# Interface mutations in a minibinder designed against SlmA

Target, the nucleoid occlusion factor SlmA of Novipirellula artificiosorum: MLRKSERTRQSILNAAVKFLSTHPFRDLTVAHLMSLAGTSRSAFYQYFGDLHDLMETLMQGLEEDIFHVAAPWFQGDDDPTPLLEQTMAGLVQLCYRQGSILQAVADAAPMDERLEKSWMDFLTAFDDAVTDRIEEHQAIGMIEPFDARPVAIA

Starting minibinder: GAKVTETDDGVVIIEVDGDDDDPLKQALKYLPFIFREILRSEARSNNFLLVVKNGKPRLLLYVDKKGKAKFVKTSDEEEVERIIREVKS

Predicted structure:
């Protein structure tokens, strides 16, 4: 059973996800969010510095979930090829389930420099992690040599 | 390099190059790029991502009518079209 503080924090996060599934981030206020979460406005500031901090928290949770889904591929000592199909399907499934967060970040980022930087940092960190893992496999001869860095989109 | 297009019916097409016949090894060469396209597709609510080489399908990633992610290795264009039609019907 969760502690009261963790239940409250999770209620705030759940309310945010629900709001963002149908409304843009710019329409979100702390007052409306906390009404949806069923608790006081002041409780928000016990957990989050502002709505930007809330959005970054949601994105960090997604990033953690992405690396968790891909953990066997990132951390395994065995031949990486049999796990790649499952990892790609798992990533698609996760991104589908959390599409409202991805949509909200993509919609909000151009209008908010802090969110835009966080969004681009997330994309870069994932690109780097995947590239690094491919290069690790290449270095031990499990994957053929090629340039693993992401290519520009034409 | 890789080229990206999107069809009118919401299929994101990633055209790749290279000599490898194994669809998974081809996907591996472009994996960071493919994953960024997965993220971008979900931000636009697209549910199909198709990797092609020389005009032929290699991999199809999609979410079926039950909400389950699928990964299909195929060079059969008719199979890809049937899957897309079935999911969209």
């Amino acid at each position: 059973m969760l502690r009261k503080s963790e239940r409250t924090r999770q209620s705030i996060l759940n309310a945010a996800v629900k709001f963002l599934s149908t409304h843009p981030f710019r329409d979100l206020t702390v007052a409306h969010l906390m009404s949806l979460a069923g608790t006081s406005r002041s409780a928000f500031y016990q957990y989050f510095g502002d709505l930007h901090d809330l959005m970054e928290t949601l994105m960090q949770g997604l990033e953690e979930d992405i690396f968790h889904v891909a953990a066997p591929w990132f951390q395994g000592d065995d031949d990486p090829t049999p796990l790649l199909e499952q990892t790609m399907a798992g990533l698609v499934q996760l991104c589908y389930r959390q599409g409202s967060i991805l949509q909200a970040v993509a919609d909000a980022a151009p209008m908010d420099e802090r969110l835009e930087k966080s969004w681009m940092d997330f994309l870069t960190a994932f690109d780097d992690a995947v590239t690094d893992r491919i290069e690790e496999h290449q270095a031990i001869g499990m994957i053929e040599p090629f340039d693993a860095r992401p290519v520009a989109i034409a | 390099g890789a080229k990206v297009t999107e069809t009118d019916d919401g299929v994101v097409i990633i055209e790749v190059d290279g000599d490898d016949d194994d669809p998974l090894k081809q996907a591996l060469k472009y994996l960071p790029f493919i994953f960024r396209e997965i993220l971008r597709s979900e931000a636009r609510s697209n549910n199909f991502l198709l990797v092609v080489k020389n005009g032929k399908p290699r991999l199809l990633l999609y979410v079926d009518k039950k909400g389950k992610a699928k990964f299909v290795k195929t060079s059969d264009e008719e199979e890809v079209e049937r899957i897309i039609r079935e999911v969209k019907s």

The site is a largely helical, hydrophobic surface of the target that includes Leu84, Met88, Leu91, Val92, Phe126 and Val130, bordered by loop residues from Ile143 onward. The binder lays its first helix along this surface, while its fourth and fifth strands cover the target's Met88, Val92 and Tyr96.

All structures and effects described here come from computed models and their interface scores, with no experimental measurement. Each candidate is a mutant of the incumbent, the leading binder at that point, and is compared with it.

## Phe33→Leu

Phe33, in the binder's first helix, rests against target Ile153. With leucine here, predicted binding is much stronger, and the candidate becomes the incumbent. Leu33 keeps the Ile153 contact, and binder Ala2 gains backbone hydrogen bonds to target Ala152 and Ala154, although binder Leu39 leaves target Leu102. The smaller side chain may let the binder's N-terminus settle against this target loop.

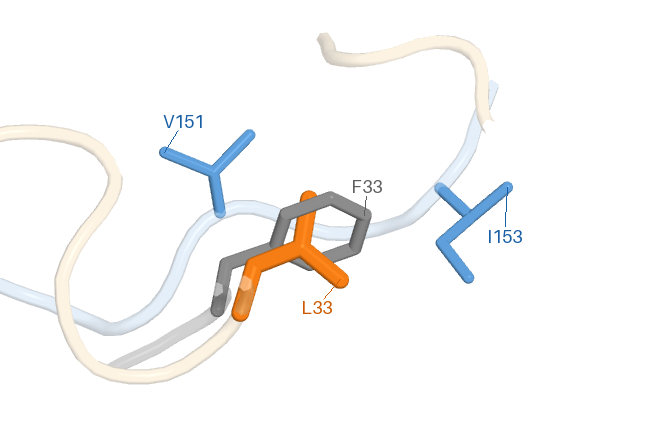
Phe33→Leu near target Val151 and Ile153, with the old side chain gray, the new one orange and target residues blue. The close-ups each come from a single predicted structure, whose polar contacts are dashed; the text follows the consensus of the predictions, so the two can differ.

## Leu39→Asp

Further along the helix, Leu39 now contacts target Ile66. Aspartate is expected to reduce affinity greatly. Asp39 finds no stable partner, the binder shifts on the target, and its Ala2 hydrogen bonds disappear. A carboxylate is probably too costly to strip of water in this hydrophobic patch.

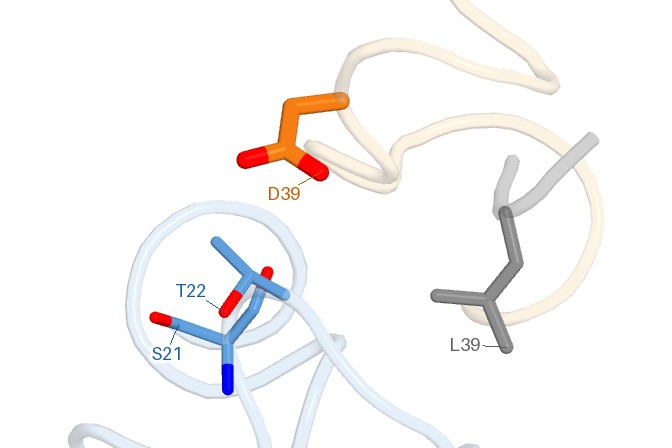
Leu39→Asp with target Ser21 and Thr22, the old binder superposed on the new pose.

## Lys29→Ile and Leu61→Val

Helical Lys29 lies against target Phe146 and Val151, and Leu61, in the fourth strand, against target Met88 and Val92. The double mutant is far inferior by the score. Ile29 retains both partners, but Val61 no longer reaches Met88, and binder Asp22 sits near the like charge of target Glu144. Poorer packing at position 61 is a plausible cause, though this candidate cannot separate the mutations.

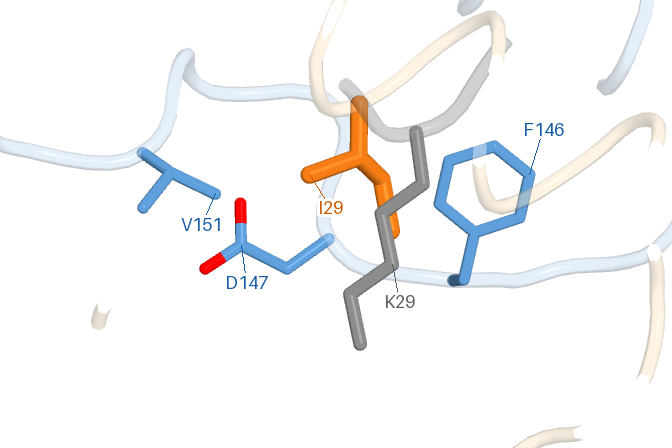
Lys29→Ile beside target Phe146, Asp147 and Val151.

## Ala2→Val and Leu24→Ser

Ala2 bonds through its backbone to target Ala152 and Ala154, while helical Leu24 contacts target Thr81 and Glu85. Together the mutations are predicted to be neutral, and the incumbent stays. Val2 keeps the Ala154 bond and meets target Val151, whereas Ser24 only grazes the target. A new salt bridge from binder Lys25 to target Glu144 may offset the lost packing.

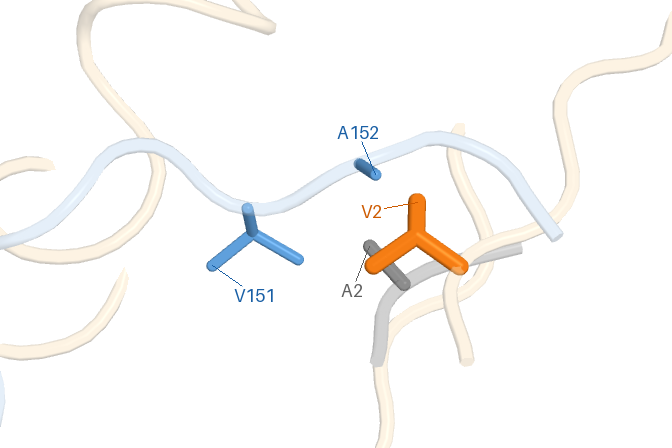
Ala2→Val next to target Val151 and Ala152.

## Val63→Asn and Lys68→Glu

Val63, in the fourth strand, sits against target Tyr96, and Lys68, in the fifth, brushes target Gln93. Predicted binding is much weaker for this pair. Both new residues keep the same neighbors, so the contacts do not explain the decline. A polar amide may suit the tyrosine ring less well than valine, and the charge reversal may also contribute.

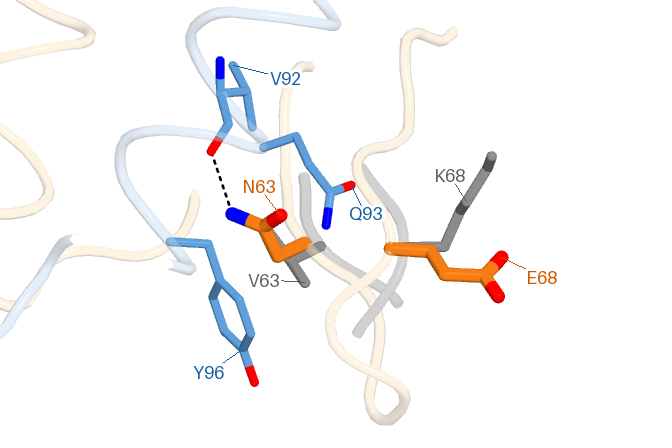
Val63→Asn and Lys68→Glu with target Val92, Gln93 and Tyr96.

## Ala2→Val and Lys68→Glu

This candidate combines mutations at Ala2, hydrogen-bonded to the target's terminal loop, and Lys68, at the margin near target Gln93. It is inferior by the score. Val2 touches target Val151 but makes neither backbone bond, and Glu68 remains peripheral. The lost bonds may matter, but Glu68 is common to this decline and the previous one, and neither mutation is isolated.

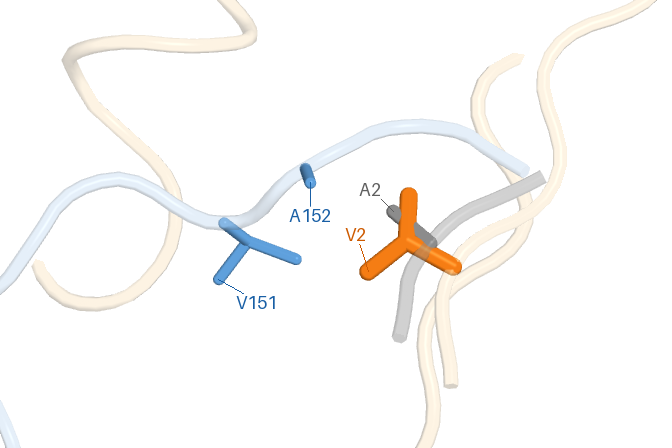
Ala2→Val alongside target Val151 and Ala152.

## Leu61→Val

Leu61, which spans target Met88 and Val92, is here mutated alone. The change is predicted to be strongly deleterious. Val61 touches only Val92, and binder Ala2 loses its bond to target Ala152. Valine appears too short to reach Met88, and this mutation could by itself account for the decline seen with Lys29→Ile.

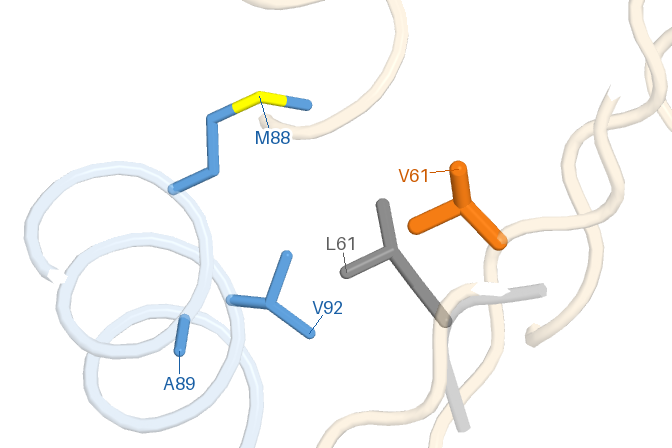
Leu61→Val facing target Met88, Ala89 and Val92.

## Leu33→Arg and Asn47→Phe

Leu33 contacts target Ile153, and Asn47, in a binder loop, lightly touches target Tyr96. The combination is expected to reduce affinity sharply. Phe47 reaches target Val92, but Arg33 has no lasting contact, and the binder loses its Ala2 bonds and the packing of Tyr30 against target Val151. A long, charged side chain may unsettle this nonpolar loop interface, although Phe47 could share responsibility.

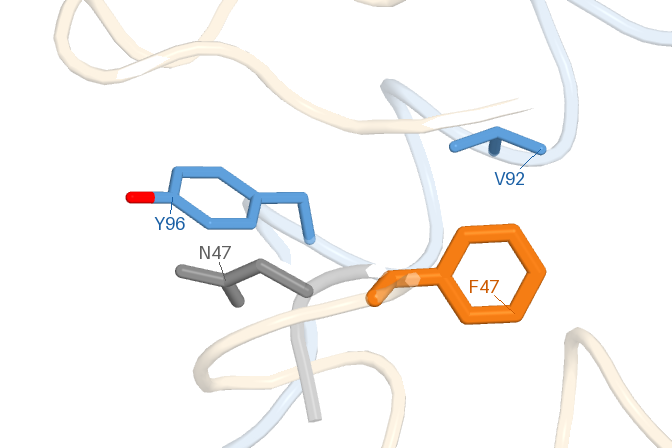
Asn47→Phe near target Val92 and Tyr96.

## Leu61→Met

Methionine replaces the leucine that bridges target Met88 and Val92. Predicted binding is essentially unchanged, and Leu61 is retained. Met61 preserves both contacts. Taken with the valine result, this suggests that the position needs a hydrophobic side chain of sufficient reach, with some freedom in shape.

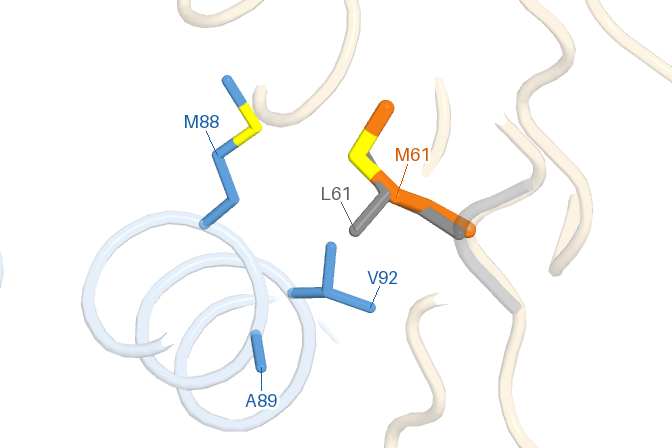
Leu61→Met opposite target Met88, Ala89 and Val92.

## Leu24→Tyr

Leu24 lies near the start of the helix, against target Thr81 and Glu85. Tyrosine is predicted to be deleterious. Tyr24 keeps Thr81, leaves Glu85 and adds target Pro80, Leu84 and Ile143. The broader contact does not explain the decline, but a rigid ring may fit awkwardly where the small serine was tolerated alongside Ala2→Val.

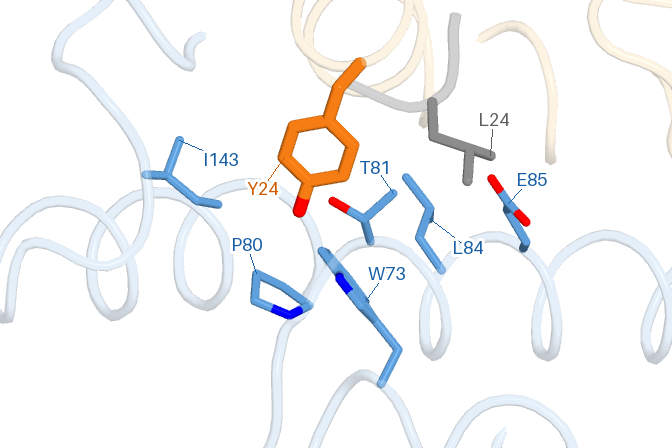
Leu24→Tyr among target Trp73, Pro80, Thr81, Leu84, Glu85 and Ile143.

## Arg44→Thr

Arg44, at the far end of the helix, only skims target Ser21 and Ser100. The threonine candidate is equivalent by the score and is not adopted. Thr44 makes no persistent contact, suggesting that the arginine contributes little at this edge of the site.

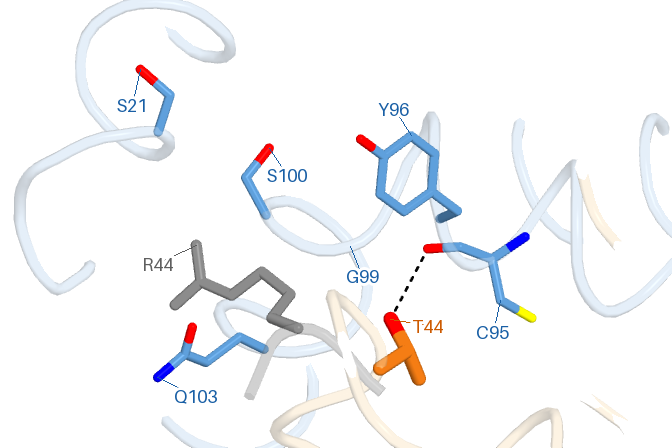
Arg44→Thr with target residues including Ser21, Tyr96, Ser100 and Gln103.

## Phe35→Arg and Tyr62→Phe

Phe35, midway along the helix, nestles among target Ile66, Leu91 and Phe126, while Tyr62, in the fourth strand, grazes target Val92. Here predicted binding is far weaker. Phe62 stays marginal. Arg35 keeps Phe126, loses Ile66 and Leu91, and forms a salt bridge with target Asp127 as binder Arg36 loses its own. The likely cost, though not isolated, is that hydrophobic packing is surrendered for a charge pair that merely replaces another.

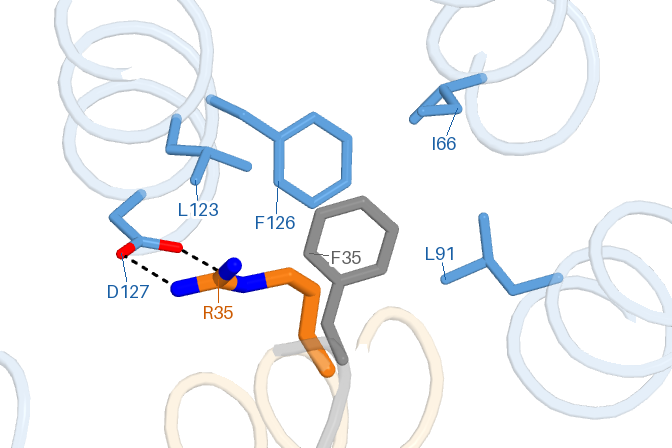
Phe35→Arg among target Ile66, Leu91, Leu123, Phe126 and Asp127.

## Leu28→Glu

Helical Leu28 contacts target Leu84, Ile143 and Phe146. Glutamate is predicted to be neutral, leaving the incumbent in place. Glu28 still lies against Leu84 and Ile143 and hydrogen-bonds to target Thr81, while binder Lys29 gains a salt bridge to target Glu144. These gains may balance the loss of the Phe146 contact and the Ala2 bonds. The position seems to accept a polar tip on a nonpolar stem.

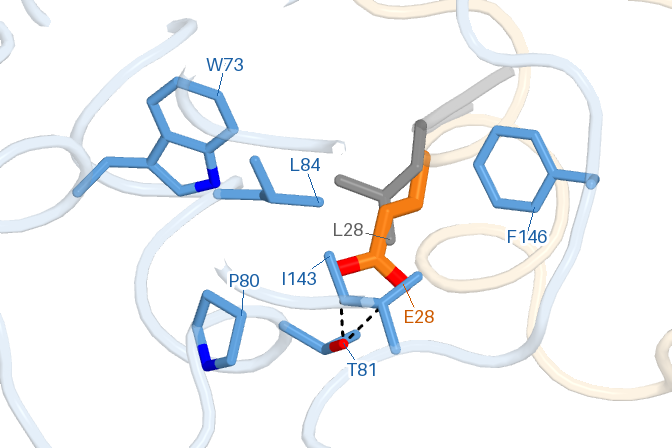
Leu28→Glu with target residues including Thr81, Leu84, Ile143 and Phe146.

## Tyr30→Trp

Tyr30, also in the helix, leans on target Val151. With tryptophan, the candidate is markedly inferior by the score. Trp30 keeps that contact, but binder Ala2 loses its bond to target Ala152. So small a contact change hardly explains the result, though the larger ring may crowd the junction with the target loop.

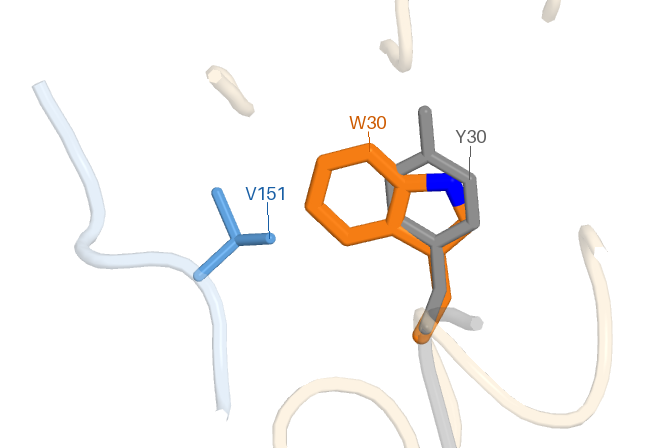
Tyr30→Trp beside target Val151.

## Leu28→Gln and Leu39→Phe

Leu28 touches target Leu84, Ile143 and Phe146, and Leu39 touches target Ile66. The pair is expected to enhance affinity greatly, and this candidate becomes the incumbent, carrying Leu33 with it. Phe39 keeps Ile66 and adds target Cys95, Leu123 and Phe126. Gln28 retains Leu84 and Ile143, and binder Lys29 forms a salt bridge with target Glu144. Fuller occupation of the hydrophobic patch by Phe39 would agree with the aspartate result, but neither mutation is tested alone.

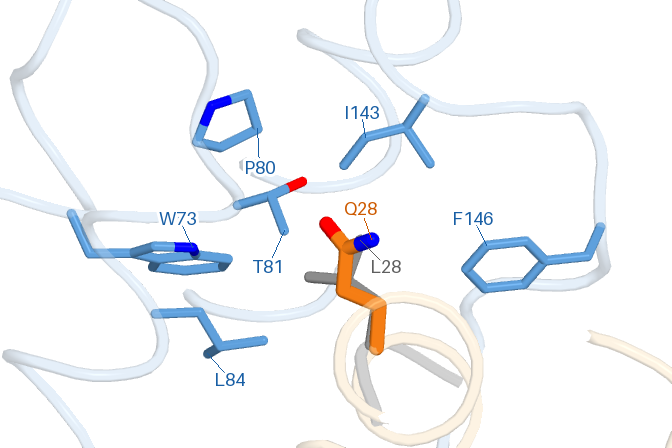
Leu28→Gln with target residues including Thr81, Leu84, Ile143 and Phe146.

## Asn47→Arg and Ala69→Asp

Asn47 brushes target Tyr96. Ala69, in the fifth strand, fits against target Val92 and Gln93, with a backbone hydrogen bond to the latter. Predicted binding is weaker than for the new incumbent. Arg47 has no stable partner, and Asp69 keeps the bond but trades Val92 for target Ala89. The binder's Lys29 salt bridge also disappears. A carboxylate may be ill suited beside Val92, though the effect belongs to the pair.

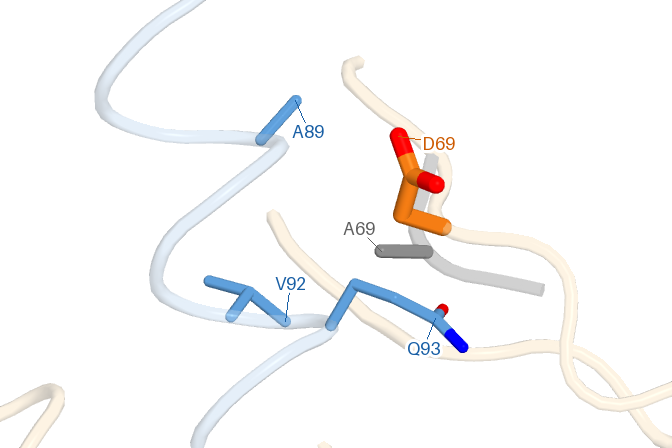
Ala69→Asp near target Ala89, Val92 and Gln93.

## Asp20→Tyr and Lys68→Trp

Asp20, in a binder loop, lies close to the like-charged target Glu144, and Lys68 skims target Gln93. These mutations are expected to leave affinity about the same and are not carried forward. Tyr20 rests against Glu144 and hydrogen-bonds to it, while Trp68 stays peripheral. Relief of the repulsion may be offset by the loss of binder Lys29's salt bridge to that same glutamate.

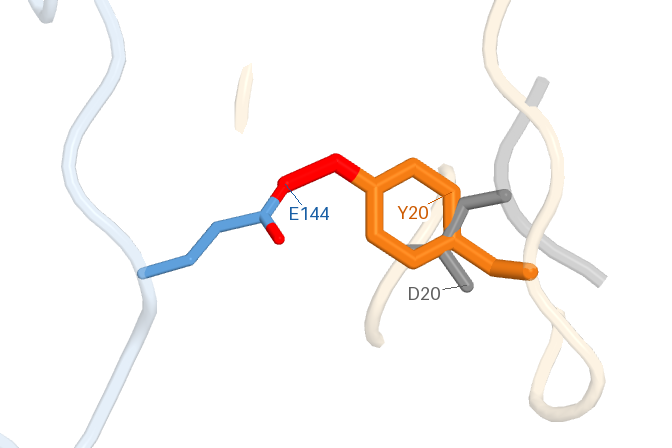
Asp20→Tyr next to target Glu144.

## The final design

The best design combines Phe33→Leu, Leu28→Gln and Leu39→Phe. It is far superior to the starting binder by the score, and its interface is predicted with confidence.

Final sequence: GAKVTETDDGVVIIEVDGDDDDPLKQAQKYLPLIFREIFRSEARSNNFLLVVKNGKPRLLLYVDKKGKAKFVKTSDEEEVERIIREVKS

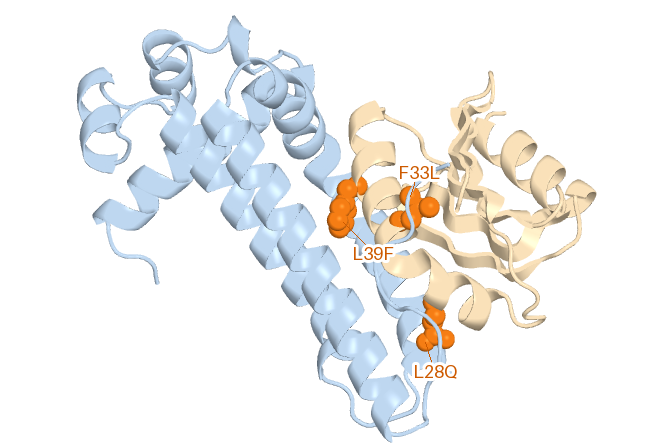
The final complex, with the target pale blue, the binder pale orange and side chains that differ from the start shown as orange spheres.

## What the predictions favor against SlmA

The predictions favor a hydrophobic helical face, with binder Leu31, Phe35, Ile38 and Phe39 covering the target surface formed by Ile66, Leu84, Leu91, Cys95, Phe126 and Val130. Aromatic side chains suit positions 35 and 39, and candidates with a charge at either fare much worse. Beside them, binder Arg36 pairs with target Asp127.

On the binder's strands, position 61 needs the reach of leucine or methionine to cover target Met88 and Val92, and valine falls short. Small nonpolar residues at 63 and 69 are the safer choice, although their polar replacements appear only in double mutants.

At the target's terminal loop, the models prefer binder Leu33 to phenylalanine and Tyr30 to tryptophan. Backbone bonds from binder Ala2 accompany both improvements, but the neutral Leu28→Glu candidate lacks them. Binder position 28 tolerates glutamate or glutamine, and position 44 appears permissive. The changes to avoid are charge in the hydrophobic center, shortening at position 61, and added bulk at positions 24, 30 and 33.